A phenylalanine set in a loop, beside a helix bearing a tyrosine and a methionine, distinguishes the binding site on this flavodoxin-like domain-containing protein from Bacillota. The binder is a 92-residue miniprotein. All structures and outcomes here are computed rather than measured, with the effect of each substitution inferred from how a predictive model rates the interface.

The target sequence is MIGIVYSSKTGNTQSLANSLNFMESKYCVSVEDAKDLEPVDLLCIGFWCDKGDCDDQMKQYLSTLRNQNVFLFGTAGFGKSKEYFEMILKNVQSHLDASNCVKGTWMCQGKMPLAIRAKFESNPEMLKNFDEALKHPNDKDVNSLIKSVNEVL

The starting design is SARERNVERYRRLREERGLSGFLAFLVLTLLYIRARRLRELRRAGPGLPPIEVAGITVDDEDADDPEFEAIHDAFEAGRFDEALRLLSEYLA

The predicted pose of the binder on its target:
């Protein structure tokens, strides 16, 4: 049995969490509602990239966990390189007490607000990355996430 | 110096790992954020171990880079053209 706790700003991470919820989950709740939750074998924790890390509320929640098997998943608007995602995931993991066990990690791009596209128009590479991110999360991302979670169960 | 290390890190990310200029820059921003966190935690207790990405190990001394701080501040404020202009000067 898995539990799902997520933080989401514009819905990217929430949509991933909702897709995971079709697995045998005990709960799927936003981090602000994550209180007195039932024990689970694997806690799947969803974040969005906030300045190279997770948001402050998620940092606080992660710091409370003890002796828990965790799967971390997240979204970022910029970049999709293995190196970029790996660094974000390491920053997020640093908030977990050593008693916890990170069984796996996963990330994909997430849509950025259309209103900020104009800020990228002077740089073709940033604009290309913005437009690529508009396609995410998608069904291939969801299938990849579910596969990655199943591999650590 | 922190700048000299970052210029070499950028070159390796571009040339050895094949990252685009923008993606290499994004990695540098994360190394900087991590360095600041290492410095903060070292003051408060045992700290975190160094982080390694693509053969790059970051240390809390990497946080002492006021030129990169200016780039990072512009980027976080959404002043992307200014951030990239400053980055170009930084890498020169």
């Amino acid at each position: 049995m898995i539990g799902i706790v997520y933080s989401s700003k514009t819905g990217n991470t929430q949509s991933l969490a909702n897709s995971l919820n079709f697995m045998e989950s005990k709960y799927c709740v936003s981090v602000e509602d994550a209180k007195d939750l039932e024990p689970v074998d694997l806690l799947c924790i969803g974040f969005w990239c906030d300045k190279g890390d997770c948001d402050d509320q998620m940092k606080q929640y992660l710091s409370t966990l003890r002796n828990q098997n965790v799967f971390l998943f997240g979204t970022a608007g910029f970049g999709k390189s293995k190196e970029y995602f790996e660094m974000i995931l390491k920053n997020v993991q640093s908030h977990l007490d050593a008693s916890n066990c990170v069984k796996g990690t996963w990330m994909c791009q997430g849509k950025m607000p259309l209103a900020i596209r104009a800020k990228f128009e002077s740089n073709p590479e940033m604009l290309k990355n913005f437009d690529e991110a508009l396609k995410h999360p998608n069904d291939k991302d969801v299938n990849s996430l579910i596969k990655s979670v199943n591999e650590v169960l | 110096s922190a700048r000299e290390r970052n210029v070499e890190r950028y070159r390796r990310l571009r040339e050895e790992r094949g990252l685009s200029g923008f993606l290499a820059f994004l990695v540098l921003t994360l190394l900087y954020i991590r360095a600041r966190r290492l410095r903060e935690l070292r003051r408060a207790g045992p700290g975190l171990p160094p982080i390694e990405v693509a053969g790059i190990t970051v240390d809390d001394e990497d946080a002492d880079d006021p030129e990169f701080e200016a780039i990072h501040d512009a980027f976080e404020a959404g002043r992307f053209d200014e951030a990239l202009r400053l980055l170009s000067e930084y890498l020169a």

The binder lays its second helix across the target's Phe78, Tyr84 and Met87, flanked by a short strand and two later helices. Substitutions always refer to the binder, and each mutant is compared with the template, the best design up to that point.

F22Y alters a second-helix residue that packs against the target's Phe78, Glu125, Met126 and Asn129, with a backbone hydrogen bond to Glu125. The substitution is predicted to be very harmful. The model no longer places the binder with confidence, which suggests that this partly nonpolar niche cannot accommodate an added hydroxyl.

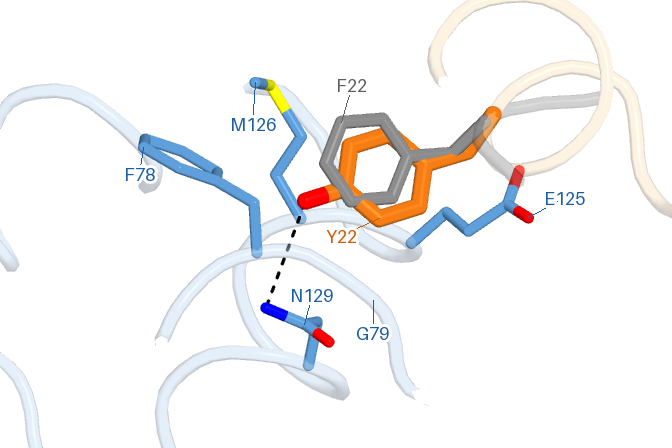
F22Y is shown with the target's Phe78, Glu125 and Met126, with the old side chain in gray, the new one in orange and target residues in blue. Here and below, any dashes link polar atoms that lie close in one sampled model; a bond that most other predictions lack is treated as absent in the text.

In R17Q+L31R, the first-helix arginine only grazes the target's Glu83, while the second-helix leucine rests on the target's Met87. The modelled interface deteriorates, and no reliable pose emerges. A charge in place of a nonpolar contact with methionine is a plausible cause, although the two substitutions are not separated.

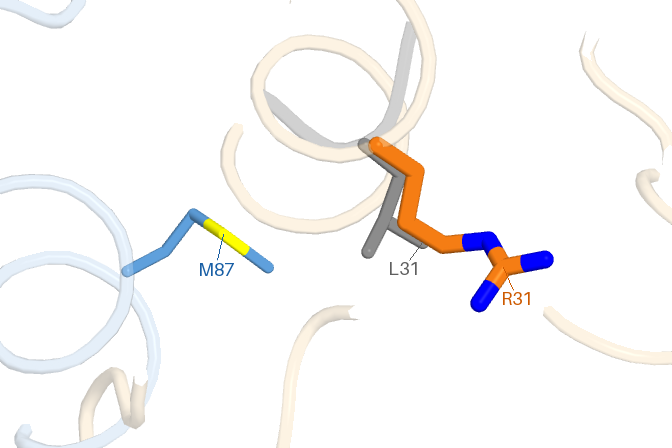
L31R is shown near the target's Met87, with the mutant laid onto the template's pose.

L26V+R34L changes two second-helix positions: Leu26 lies against the target's Phe78 and Tyr84, and Arg34 brushes the target's Lys90, Asn91 and Ser94. Together they are expected to hurt badly. The binding mode becomes uncertain. Valine is shorter than leucine and less suited to helices, so it may fit the aromatic pair poorly, but either substitution could contribute.

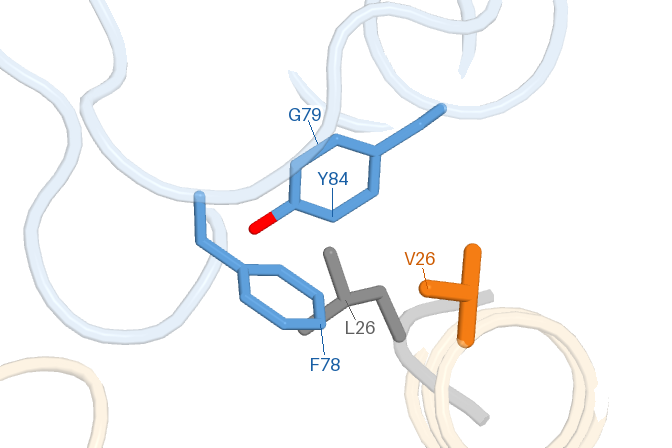
L26V is shown with the target's Phe78, Gly79 and Tyr84.

R17K+L23E replaces the arginine near the target's Glu83 and a second-helix leucine that touches the target's Gly79. This pair is predicted to boost binding greatly and becomes the template. Lys17 remains marginal, but Glu23 keeps the Gly79 contact and forms hydrogen bonds to the target's Ser81 and Asn129 and to the backbone of its Lys80 and Ser81. A carboxylate suits a loop offering backbone amides and a hydroxyl, so Glu23 is the likelier source of the gain.

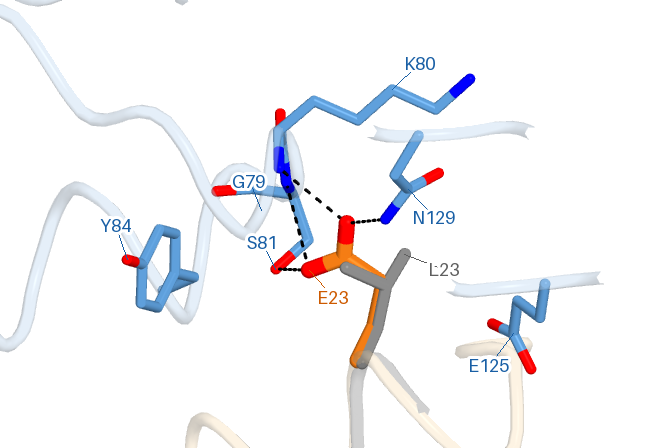
L23E is shown with the target's Gly79, Lys80, Ser81 and Asn129.

F75V shrinks a third-helix residue that packs against the target's Phe78. The change is computed to be unfavorable. Valine makes no lasting contact, and the binder's Phe22 also loses touch with Phe78, suggesting that these rings pack cooperatively.

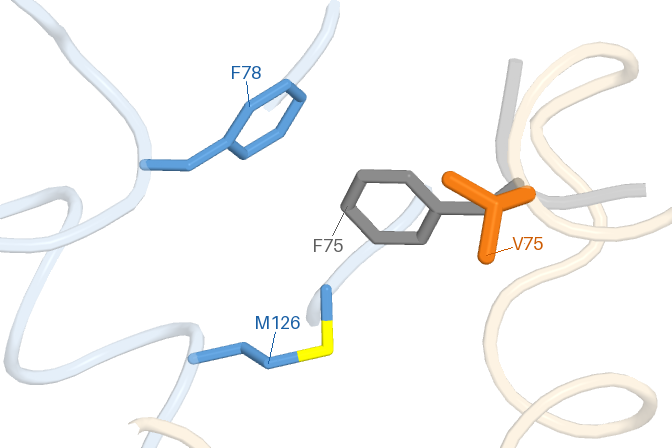
F75V is shown with the target's Phe78 and Met126.

V7I enlarges a first-helix residue with no persistent target contact. It is predicted to be harmless, though no improvement. Isoleucine also stays clear of the target, and the template is retained.

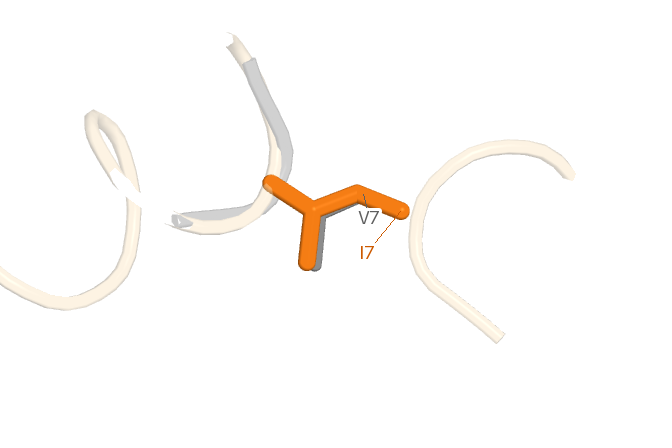
V7I is shown, with no target residue close enough to draw.

V53I+F75L combines a change in the strand, where Val53 meets the target's Met87 and Lys90, with another replacement of the ring that meets the target's Phe78. The modelled interface deteriorates sharply. Neither new residue holds a contact, and the binder's Glu23 loses its hydrogen bond to the target's Asn129. Removing the ring probably accounts for part of this, as with F75V, while the share of V53I is unknown.

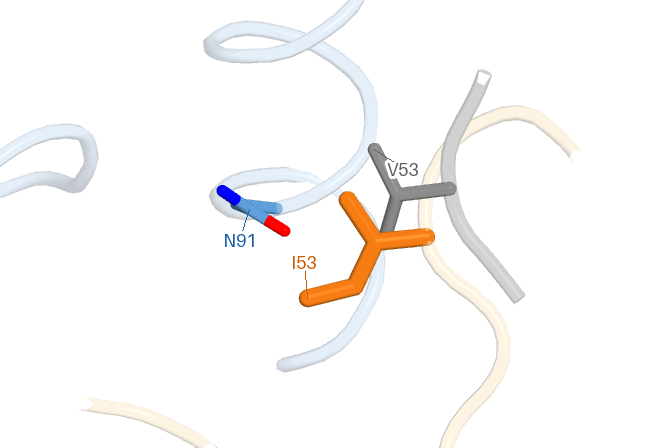
V53I is shown near the target's Asn91, with the template laid onto the mutant's pose.

E23S+E76D shortens both the glutamate bonded to the target's Lys80 and Ser81 and a third-helix glutamate lying against the target's Lys51. The pair is predicted to diminish binding severely. Asp76 gains a salt bridge with Lys51, but Ser23 gives up the loop bonds and only skims the target's Glu125. Serine seems to lack the reach and charge for this site, and the new ion pair does not compensate.

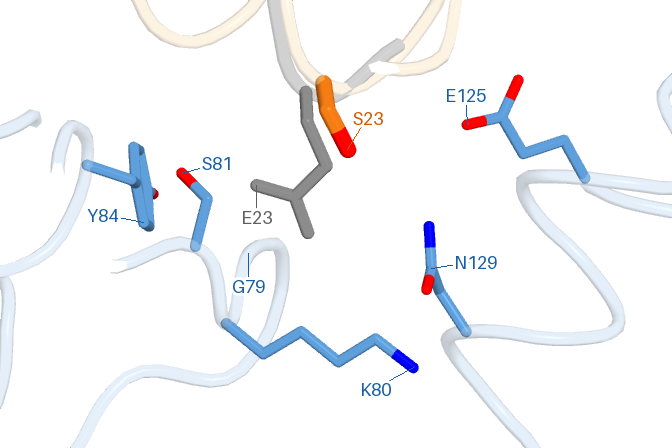
E23S is shown with the target's Lys80, Ser81, Glu125 and Asn129.

In S20K+L26A, the loop serine donates a hydrogen bond to the target's Glu125, and the leucine is the one against the target's Phe78 and Tyr84. The combination is expected to hurt. Lys20 touches Glu125 without that bond and sits near the like charge of the target's Lys128, while the binder's Phe22 loses its backbone bond to Glu125. Ala26 still contacts both rings, with less surface. Repulsion and looser packing could each be responsible.

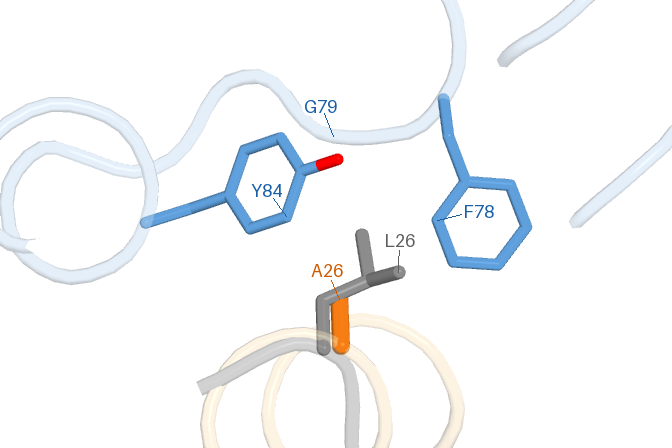
L26A is shown with the target's Phe78, Gly79 and Tyr84.

L30M alters a second-helix leucine that contacts the target's Gly52, Tyr84, Met87 and Ile88. The modelled interface is essentially unchanged, so the template stays. Methionine keeps these contacts except Ile88, and the binder's Arg34 gains a bond to the backbone of the target's Lys90. A flexible nonpolar chain appears to serve about as well as leucine.

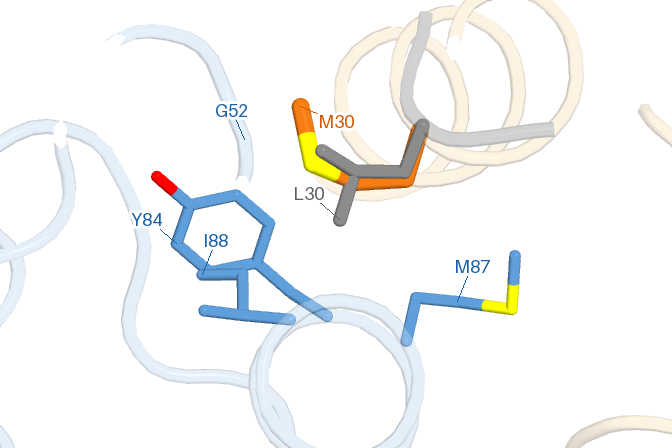
L30M is shown with the target's Gly52, Tyr84, Met87 and Ile88.

R34L+E69D replaces an arginine that now hydrogen-bonds to the target's Ser94, along with a third-helix glutamate away from the interface. The mutant is predicted to be helpful, and both substitutions are carried forward. Leu34 packs against the target's Asn91, whereas Asp69 makes no stable contact. A compact side chain may sit against the target helix better than a long, mobile one, though Leu34 is not tested alone. Its presence here also points to Val26 as the likelier problem in L26V+R34L.

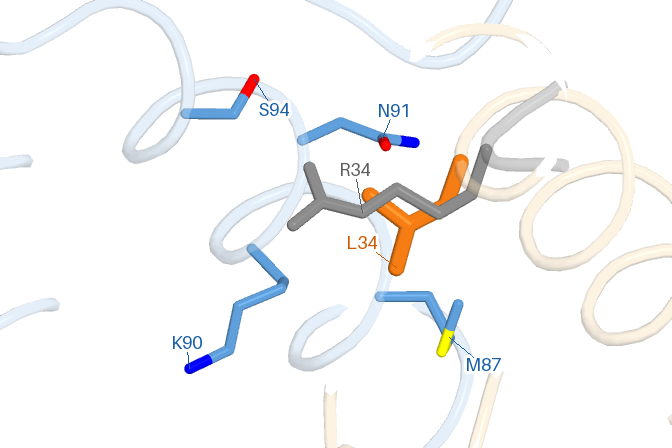
R34L is shown with the target's Met87, Lys90, Asn91 and Ser94.

E23Q+A54K neutralizes the glutamate bonded to the target's Lys80, Ser81 and Asn129, and lengthens a loop alanine touching the target's Glu83. The result is computed to be highly unfavorable. Gln23 retains only a bond to the Lys80 backbone, while Lys54 spreads over the target's Lys82, Glu83 and Glu86. Glutamine matches glutamate in length, so the lost bonds suggest that the carboxylate itself matters, although Lys54 may add to the cost.

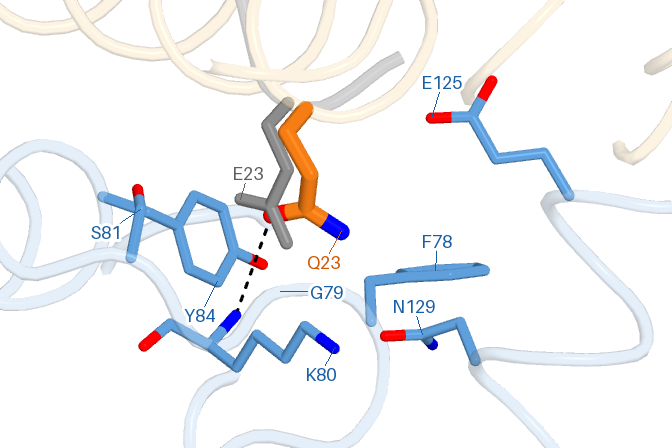
E23Q is shown with the target's Gly79, Lys80, Ser81 and Asn129.

L26Y introduces a ring where leucine meets the target's Phe78 and Tyr84. It is predicted to diminish binding. Tyrosine touches the same partners, but hydrogen bonds from the binder's Ser20 to the target's Glu125, and from its Glu23 to the target's Asn129, disappear. The bulk may displace these neighbors. Since the valine and alanine mutants also fare worse, albeit with accompanying substitutions, leucine seems the best fit among those tried.

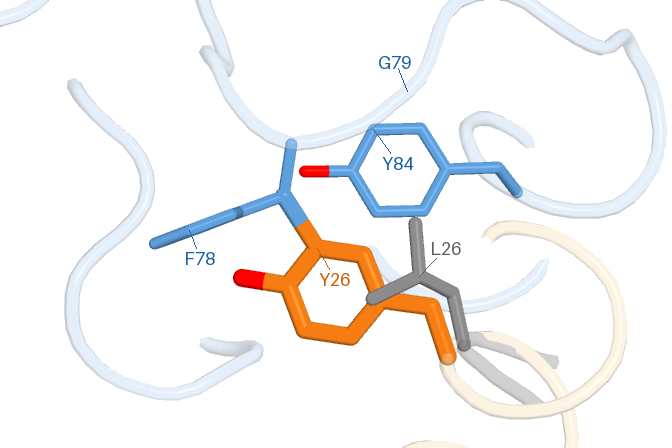
L26Y is shown with the target's Phe78, Gly79 and Tyr84.

L30A trims the leucine that lies on the target's Gly52, Tyr84, Met87 and Ile88. The modelled interface improves, and this mutant becomes the template. Alanine keeps Tyr84 and Met87, the binder's Ala30 and Leu34 gain backbone hydrogen bonds with the target's Asn91, and its Ile33 now packs there too. A small side chain probably lets the helices settle closer together, which methionine, as bulky as leucine, would not allow.

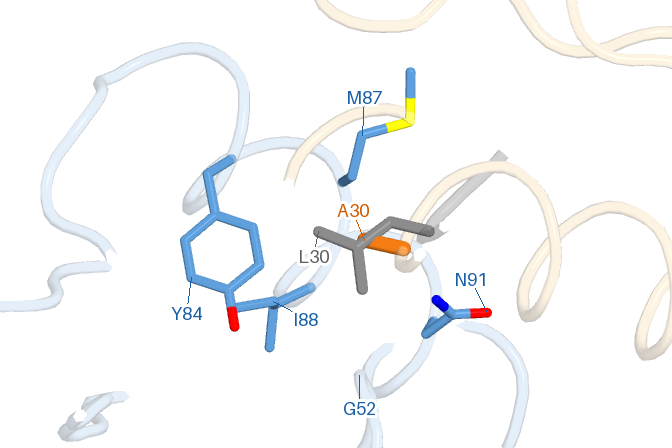
L30A is shown with the target's Tyr84, Met87 and Asn91.

V53R places a charge in the strand, where valine contacts the target's Glu86, Met87 and Lys90. This is predicted to be harmful. Arginine touches only Lys90 and forms no salt bridge with Glu86. Isoleucine also lost contacts at this position, so the space may favor a compact residue.

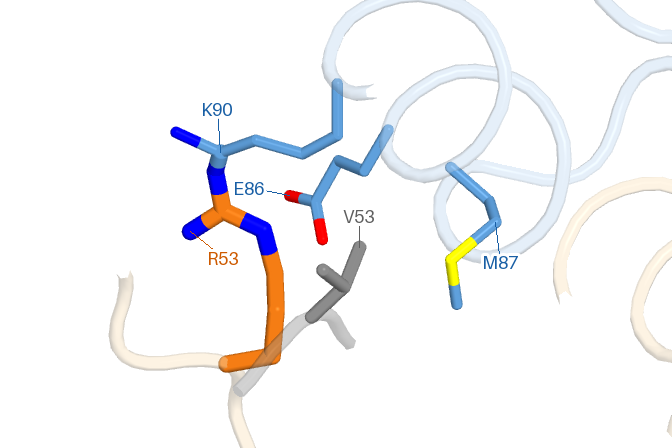
V53R is shown with the target's Glu86, Met87 and Lys90.

L84R changes a fourth-helix leucine resting on the target's Asn123. The computed effect is neutral, and the substitution is not kept. Arginine makes only glancing contact with the target's Ser122 and Asn123, and the binder's Phe80 slips off the target's Phe78. The contacts do not explain why these losses are tolerated.

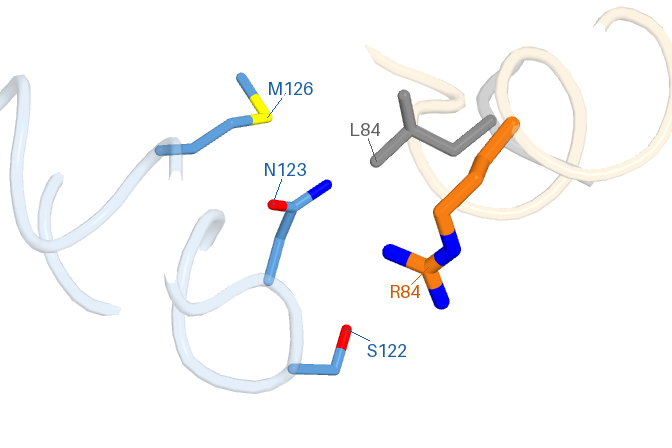
L84R is shown with the target's Ser122, Asn123 and Met126.

D81F replaces a fourth-helix aspartate that hydrogen-bonds to the target's Ser122. It is expected neither to help nor to hurt, leaving the template as it is. Phenylalanine finds no consistent partner, which suggests that the original bond, at the rim of the site, contributes little.

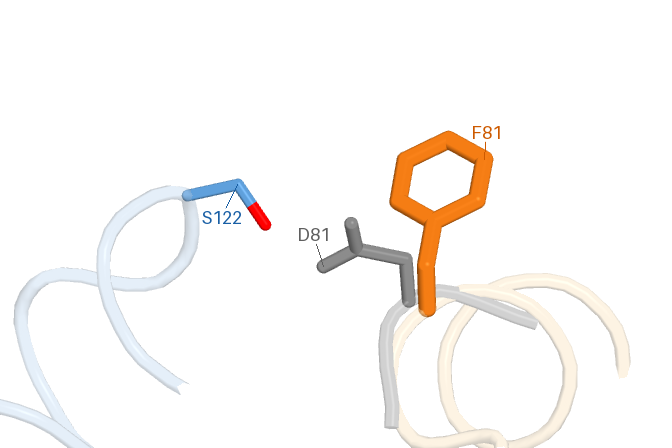
D81F is shown with the target's Ser122.

The best design overall carries R17K+L23E+L30A+R34L+E69D. Its interface is modelled with confidence, and it is predicted to be a large improvement on the start.

Its sequence is SARERNVERYRRLREEKGLSGFEAFLVLTALYILARRLRELRRAGPGLPPIEVAGITVDDEDADDPEFDAIHDAFEAGRFDEALRLLSEYLA

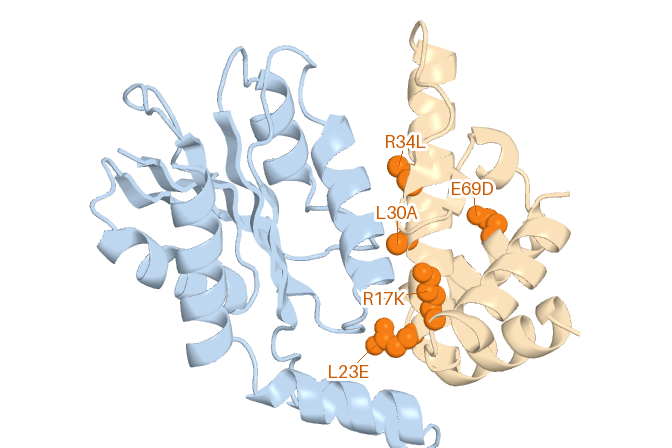
The final complex is shown with the target in pale blue, the binder in pale orange and the side chains that differ from the start as orange spheres.

The predictions favor a binder that surrounds the target's Phe78 with nonpolar side chains: phenylalanine at binder positions 22 and 75, and leucine at 26, which also meets the target's Tyr84. The binder's Phe80 joins this cluster, though it is never varied. Beside it, the target's Lys80 and Ser81 appear to want glutamate at binder position 23. Along the target helix bearing Met87 and Asn91, the preferred binder residues are a small alanine at 30 and a compact valine at 53, with leucines at 31 and 34 supported only by paired substitutions. Binder positions 7, 81 and 84 tolerate the changes tried. The predictions argue against tyrosine at 22 or 26, loss of the ring at 75 and arginine at 53, and, on the evidence of paired substitutions, against serine or glutamine at 23, smaller residues at 26 and positive charge at 20 or 31.